# Reshaping a nanobody against oxidation resistance protein 1

The surface this nanobody covers on oxidation resistance protein 1 consists mostly of loops, with a few strand residues, and mixes aromatic, charged and glycine-rich stretches.

Target sequence: FSLCRHVCRIATLHESFSSQVFGALTSCSLHVSDHFYGTGESLLFRFTPRFQCFNWTGDNLYFIKGNNESLAIGAGDGKFGLWLDGDLYQGRTQSCSTYSNEPLAPREDFVVKTLECWAFI

Starting nanobody: QVQLVESGGGLVQAGGTLKLSCAASGSISSIDEMAWYRQAPGKQRELVASIDRDGSTYYADSVKGRFTISKDNAENTLYLRMNSLKPEDTAVYYCKAANSYGYYYEEYWGQGTQVTVSS

The two are predicted to dock like this:
Amino acid sequence: FSLCRHVCRIATLHESFSSQVFGALTSCSLHVSDHFYGTGESLLFRFTPRFQCFNWTGDNLYFIKGNNESLAIGAGDGKFGLWLDGDLYQGRTQSCSTYSNEPLAPREDFVVKTLECWAFI
Amino acid sequence: QVQLVESGGGLVQAGGTLKLSCAASGSISSIDEMAWYRQAPGKQRELVASIDRDGSTYYADSVKGRFTISKDNAENTLYLRMNSLKPEDTAVYYCKAANSYGYYYEEYWGQGTQVTVSS
């Protein structure tokens, strides 16, 4: 997670039980924060049943919040778009008002098989 | 456990000024962000302005340069100063506060205050 905090602009997840691929493109590198940060130049995506991107709706500014206990990307109405625990092992995905996304995985609660982090220079 | 109470709405002529207040009480030290939203009849609620814990602000394009959001941490009060008001600013204005702890996310909303701008 520390490496992702310093360089990652794209987080791609491989969900363990369904082999689903989904993730987020962020507007800035991930870092530790006690509040939400980032910009609307961000999105959530999934590949199944087909490739879809969920762009910022303008409804709120809840883009990124991350610390040693969790990482959240997108929020609203009591839900997170994409949430990962501090060990990057378990996660949760729900519709949220930041992106008006569909859940990114077949089940709201998922286990991470692989996390890939990509950076832009 | 957070209560929000808006005040300061009313009827004003176009070009006029209003200042909205939102008094917060309860467990407010954990709030990540506070914001003003508005909803005109027959339209979806829209974000007007927000201010985070660090004091960073955001404004919708429709209100930039005319509205100013601010927060008084000593009095736990959020403000929206609205200058150069237009008839299209007519709406119910809502105060919102949000926080998240671990995997918990919470939002708190006020009851709203009516702002009416006559031409």

Every structure and binding change here comes from computer prediction, not from the lab. Each round alters the parent sequence, the best design so far. Numbering is sequential along each chain rather than by antibody convention, and residues are the nanobody's unless marked as the target's.

## Round 1: A98I

Would the A98I variant outcompete the parent sequence for the target? Yes, the prediction is that it would. In CDR3, alanine touches only target Y62, while isoleucine also reaches target F36. The larger hydrophobic side chain probably fills the space beside these rings better. A98I is carried forward.

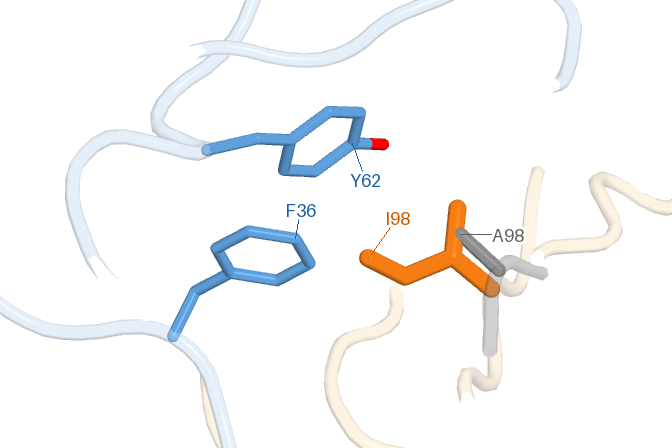
A98I beside target F36 and Y62, with the old side chain gray, the new one orange and target residues blue. Throughout, dashed lines are the polar contacts of just the one model drawn; a bond that most other predictions lack is treated as absent in the text.

## Round 2: I98H and G102Y

What do I98H and G102Y do to complex formation? It is predicted to be strongly disfavoured, and the variant cannot be placed reliably. Histidine brings polarity to the contact with target F36 and Y62, while tyrosine adds bulk to CDR3 near target E69, S70 and W83. Either could be responsible.

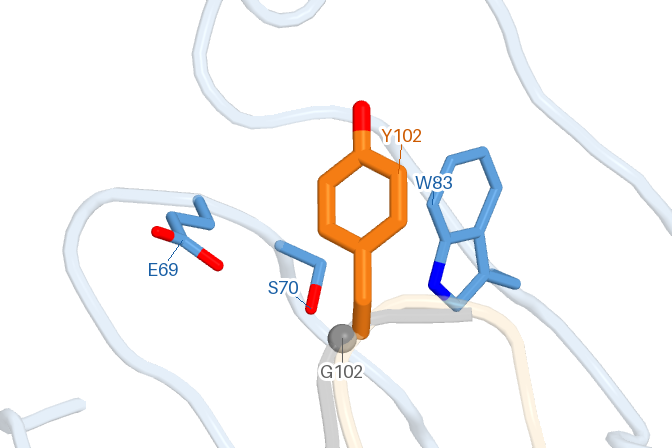
G102Y with target E69, S70 and W83.

## Round 3: D32R and E107T

Is the variant with D32R and E107T predicted to bind more strongly? No, far more weakly, with no dependable binding position. D32R reverses a CDR1 charge that pairs with target K65. E107T shortens a CDR3 side chain that hydrogen-bonds to the backbone of target D77. Both could plausibly hurt.

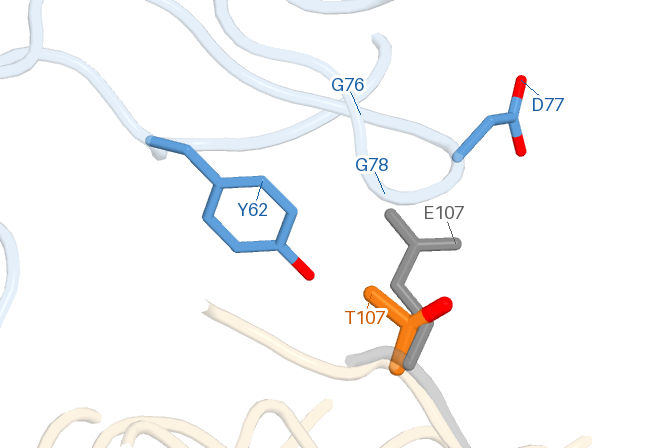
E107T laid onto the earlier design's pose, with target Y62, G76, D77 and G78.

## Round 4: D54G and Y103D

Would D54G with Y103D make binding weaker or stronger? Probably neither; the predictions are roughly equal. In CDR2, glycine gives up a hydrogen bond to target H35. In CDR3, aspartate keeps contact with target W83 and adds a salt bridge to target R92. Loss and gain may cancel, and neither substitution is kept.

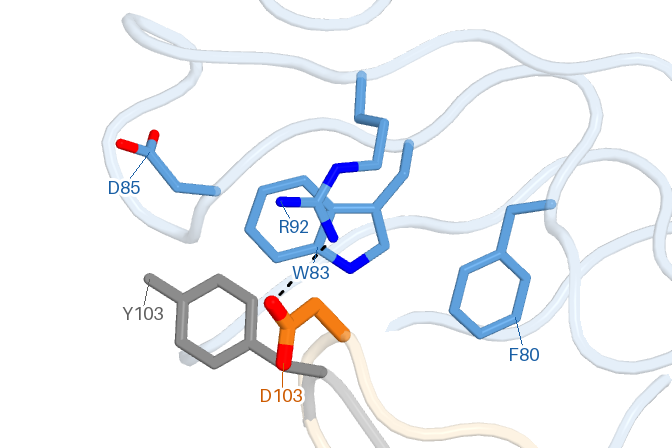
Y103D with target F80, W83, D85 and R92.

## Round 5: Y58W and N99R

Is the interaction likely to be reinforced by Y58W and N99R? Yes, the model expects so. In CDR2, tryptophan meets target W56 and L61 as tyrosine did, perhaps covering them better with its broader ring. CDR3 position 99 has no lasting target contact before or after. Credit cannot be divided, and both are carried forward.

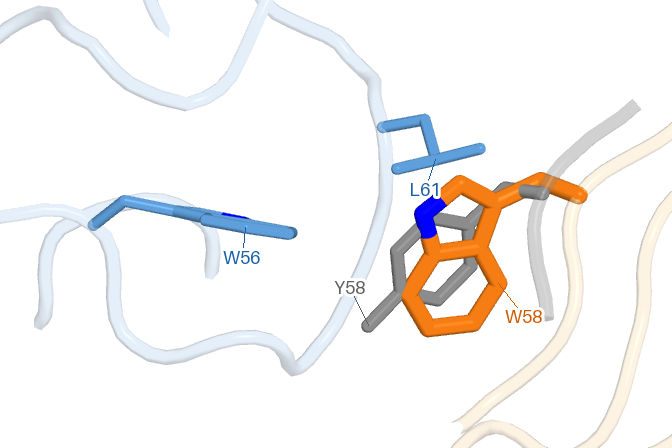
Y58W beside target W56 and L61.

## Round 6: Y103P and Y105I

Would a variant with Y103P and Y105I outcompete the parent sequence? No, it is predicted to lose. Proline, which has no backbone NH, still touches target W83 but loses the backbone hydrogen bond to it. Isoleucine at CDR3 position 105 keeps target F36 and F80, yet loses contact with target A75 and G76 and the hydrogen bonds to that loop. Either loss could matter.

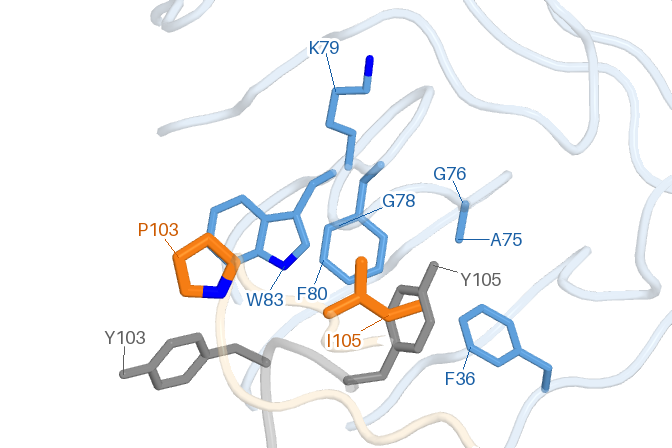
Y103P and Y105I with target F36, A75, G76, F80 and W83.

## Round 7: D54G

How does D54G alone affect complex formation? It is predicted to be strongly disfavoured. Neither residue holds a steady target contact here, so direct contacts do not explain it. However, D32 and R53 lose interactions with target H35, and E33 its hydrogen bond to target Y62. Flexible glycine may unsettle these loops, an effect possibly masked in round 4.

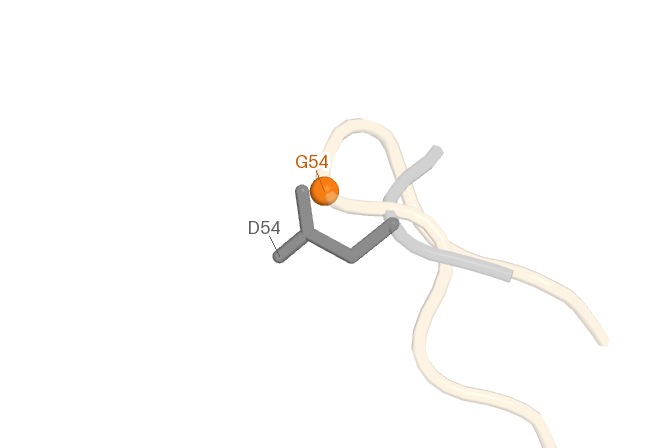
D54G, with no target residue close enough to draw.

## Round 8: E33T

Is the E33T variant predicted to bind more strongly? No, it appears to bind more weakly. This CDR1 glutamate hydrogen-bonds to target Y62, which threonine seems too short to reach. E107 picks up that partner, but I98 loses contact with target F36.

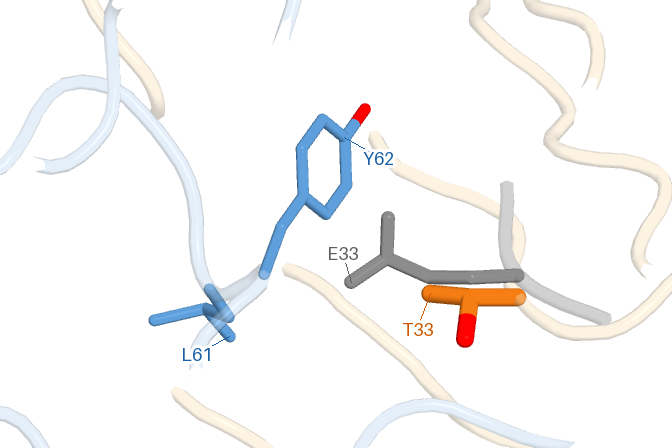
E33T near target L61 and Y62.

## Round 9: Y105T

Would the Y105T variant bind more weakly or more strongly than the parent sequence? More weakly, the model suggests. Threonine hydrogen-bonds to the backbone of target G78 and K79 but no longer touches target F36, A75 or G76. Those polar bonds apparently cannot replace a broad ring.

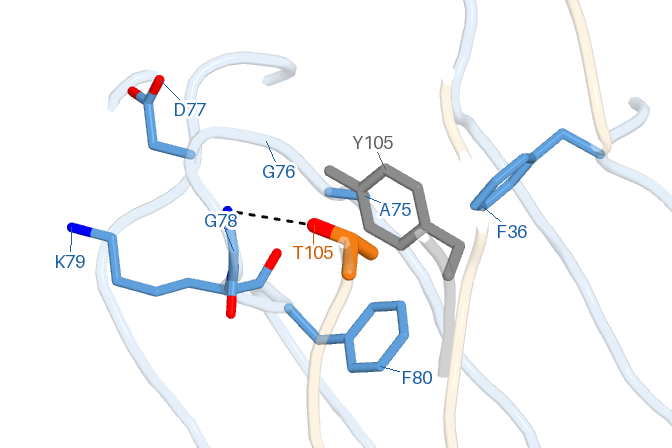
Y105T with target F36, A75, G76, G78, K79 and F80.

## Round 10: Y104F

Is Y104F likely to reinforce the interaction? No, it is predicted to undermine it. This CDR3 tyrosine only grazes target K65 and F80, and phenylalanine grazes just the latter, which explains little. The missing hydroxyl may act indirectly, since Y101 loses its backbone hydrogen bond to target K65.

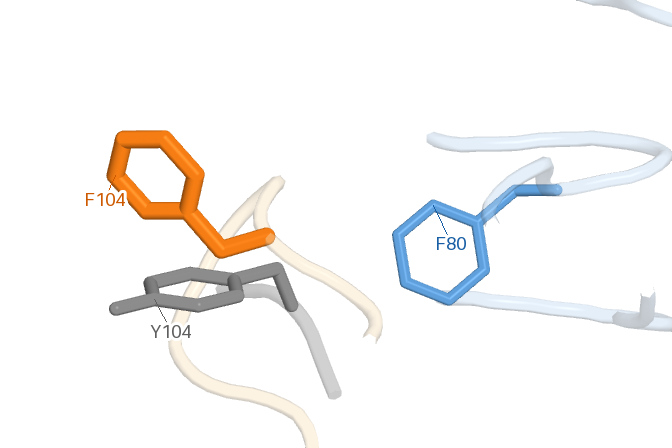
Y104F near target F80.

## Round 11: R53S and I98A

Would R53S with I98A outcompete the parent sequence? No, it is predicted to lose heavily, with no reliable placement. R53S removes the long CDR2 side chain resting against target H35, and I98A undoes the gain of round 1. The starting design docks with alanine at 98, so R53S may contribute, though it is never tested alone.

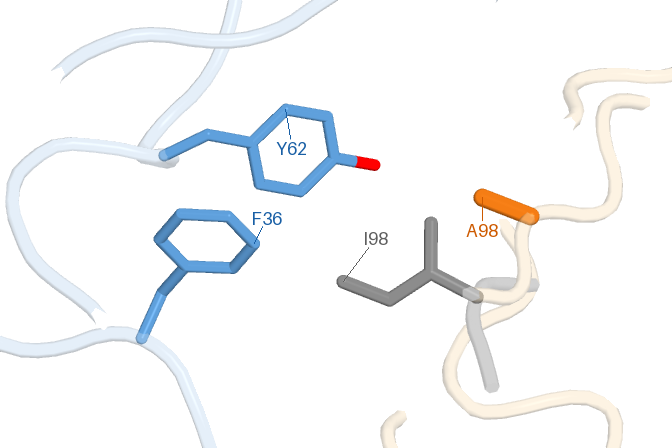
I98A with target F36 and Y62.

## Round 12: I98P

What happens to complex formation with I98P? It is predicted to be strongly disfavoured, and no convincing arrangement emerges. Proline probably distorts the backbone at the base of CDR3, and is unlikely to match isoleucine's reach to target F36 and Y62.

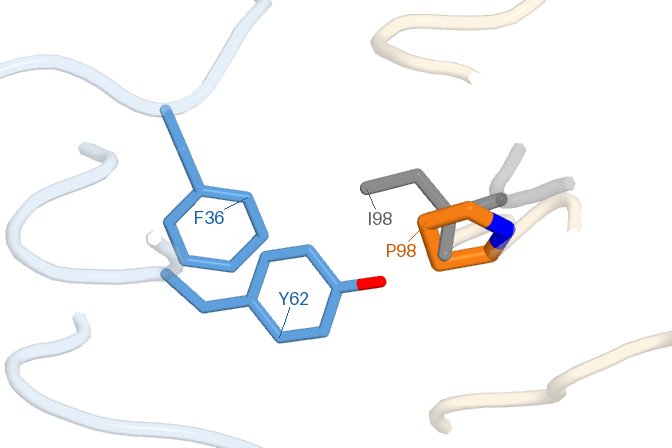
I98P with target F36 and Y62.

## Round 13: G102R

Is the G102R variant predicted to bind more strongly? No, it appears comparable. Glycine's backbone hydrogen-bonds to target K65 and N67. Arginine's bonds to target N67 and S70 instead, and it adds a salt bridge to target D34 and contact with target E69. Immobilising a long, charged side chain may cost what these contacts earn. The parent sequence stays.

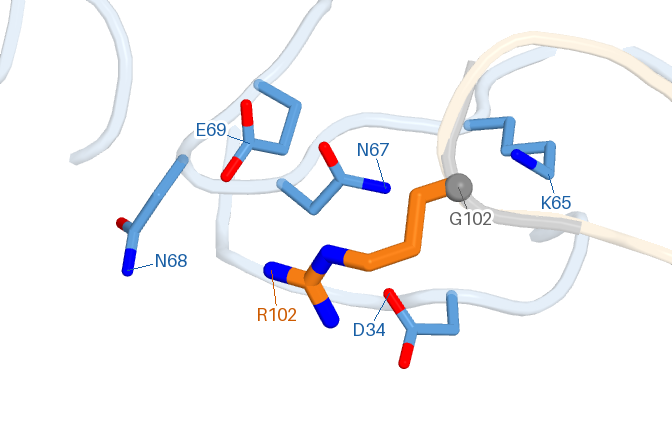
G102R with target D34, K65, N67 and E69.

## Round 14: E107S

Would E107S make binding weaker or stronger? Far weaker, by prediction, and the model finds no trustworthy fit. Glutamate lies close to the like charge of target D77, so removing it might look helpful. Yet it hydrogen-bonds to that residue's backbone, which serine, like threonine in round 3, is probably too short to reach.

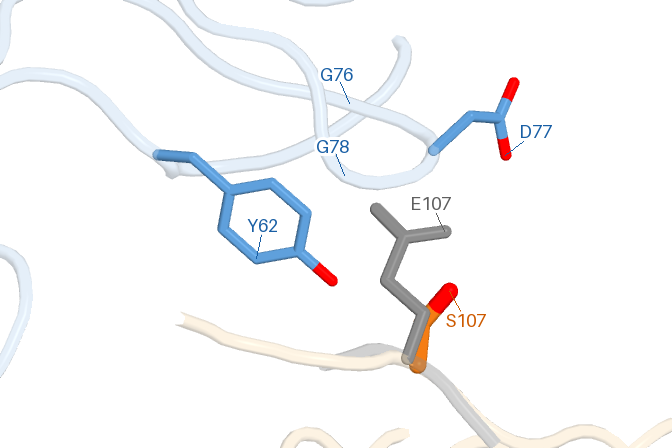
E107S with target Y62, G76, D77 and G78.

## Round 15: Y105Q

Is the interaction likely to be reinforced by Y105Q? No, it is predicted to be severely undermined, leaving the binding position uncertain. Glutamine can form hydrogen bonds but presumably lacks the flat surface that tyrosine lays against target F36, F80 and the glycine-rich loop.

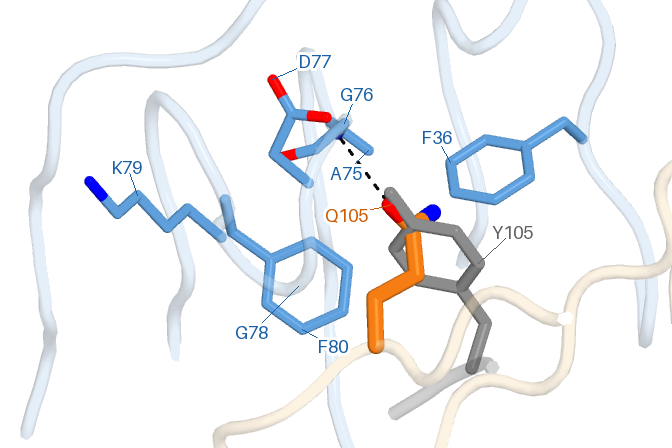
Y105Q with target F36, A75, G76, G78 and F80.

## Round 16: S100P

Would the S100P variant outcompete the parent sequence? No, it is expected to lose. Both residues only brush the target around its D34 and K65. With proline, however, Y101 and G102 lose backbone hydrogen bonds to target K65, and G102 to target N67, suggesting an altered CDR3 shape.

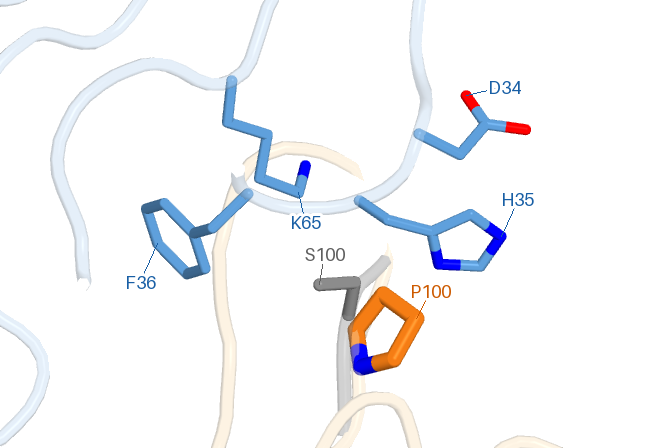
S100P near target D34, H35, F36 and K65.

## Round 17: Y103E and Y105F

How do Y103E and Y105F affect complex formation? It is predicted to be favoured. Glutamate loses the backbone hydrogen bond to target W83 but still rests against it and gains a salt bridge to target R92. Phenylalanine sheds tyrosine's hydrogen bonds, keeps its packing and also touches target Y62. Either or both may help, and both are carried forward.

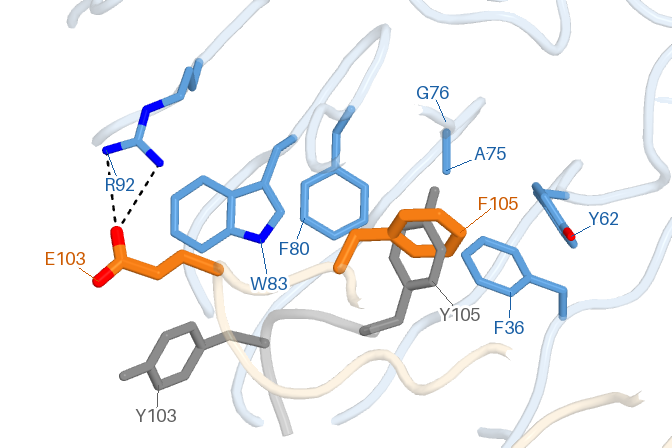
Y103E and Y105F with target F36, Y62, F80, W83 and R92.

## Round 18: D54N

Is the D54N variant predicted to bind more strongly? No, it appears comparable. Asparagine keeps the hydrogen bond to target H35 and removes a like charge near target D34. However, its packing against target H35 and D52's hydrogen bond to that residue disappear, perhaps offsetting the relief. The parent sequence stays.

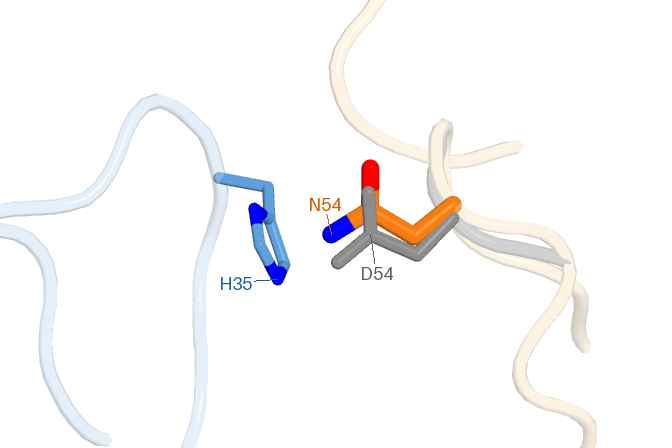
D54N beside target H35.

## What this target wants from a binder

The best design comes from round 17. It carries Y58W, A98I, N99R, Y103E and Y105F, and is predicted to bind far better than the start, with a confidently modelled interface.

Final nanobody: QVQLVESGGGLVQAGGTLKLSCAASGSISSIDEMAWYRQAPGKQRELVASIDRDGSTWYADSVKGRFTISKDNAENTLYLRMNSLKPEDTAVYYCKAIRSYGEYFEEYWGQGTQVTVSS

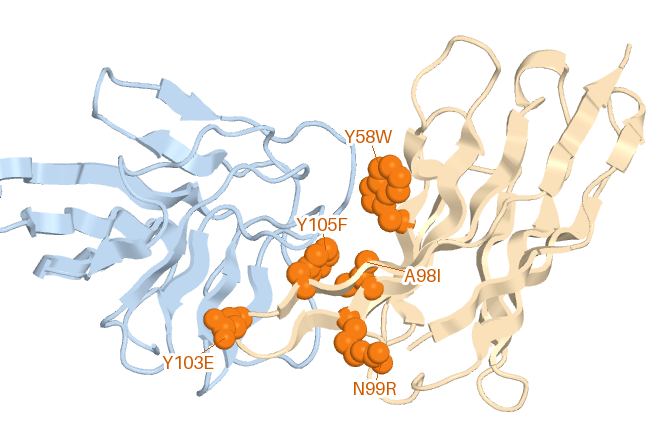
The final complex, with the target pale blue, the nanobody pale orange and side chains that differ from the start as orange spheres.

The predictions favour hydrophobic cover for target F36, Y62 and F80: isoleucine at 98 and an aromatic ring at 105, whose hydroxyl appears dispensable. Tryptophan at 58 against target L61 and glutamate at 103 facing target R92 also look suitable, though each arrives with another substitution.

Around this core, they favour keeping D32 opposite target K65, R53 by target D34 and H35, and aspartate or asparagine at 54. E107 appears needed to reach the backbone of target D77, and E33 and Y104 fare better than their tested replacements.

They argue against proline at 98 or 100, glycine at 54, non-aromatic side chains at 105 and short ones at 107. A new salt bridge, as at 102, does not by itself ensure stronger predicted binding.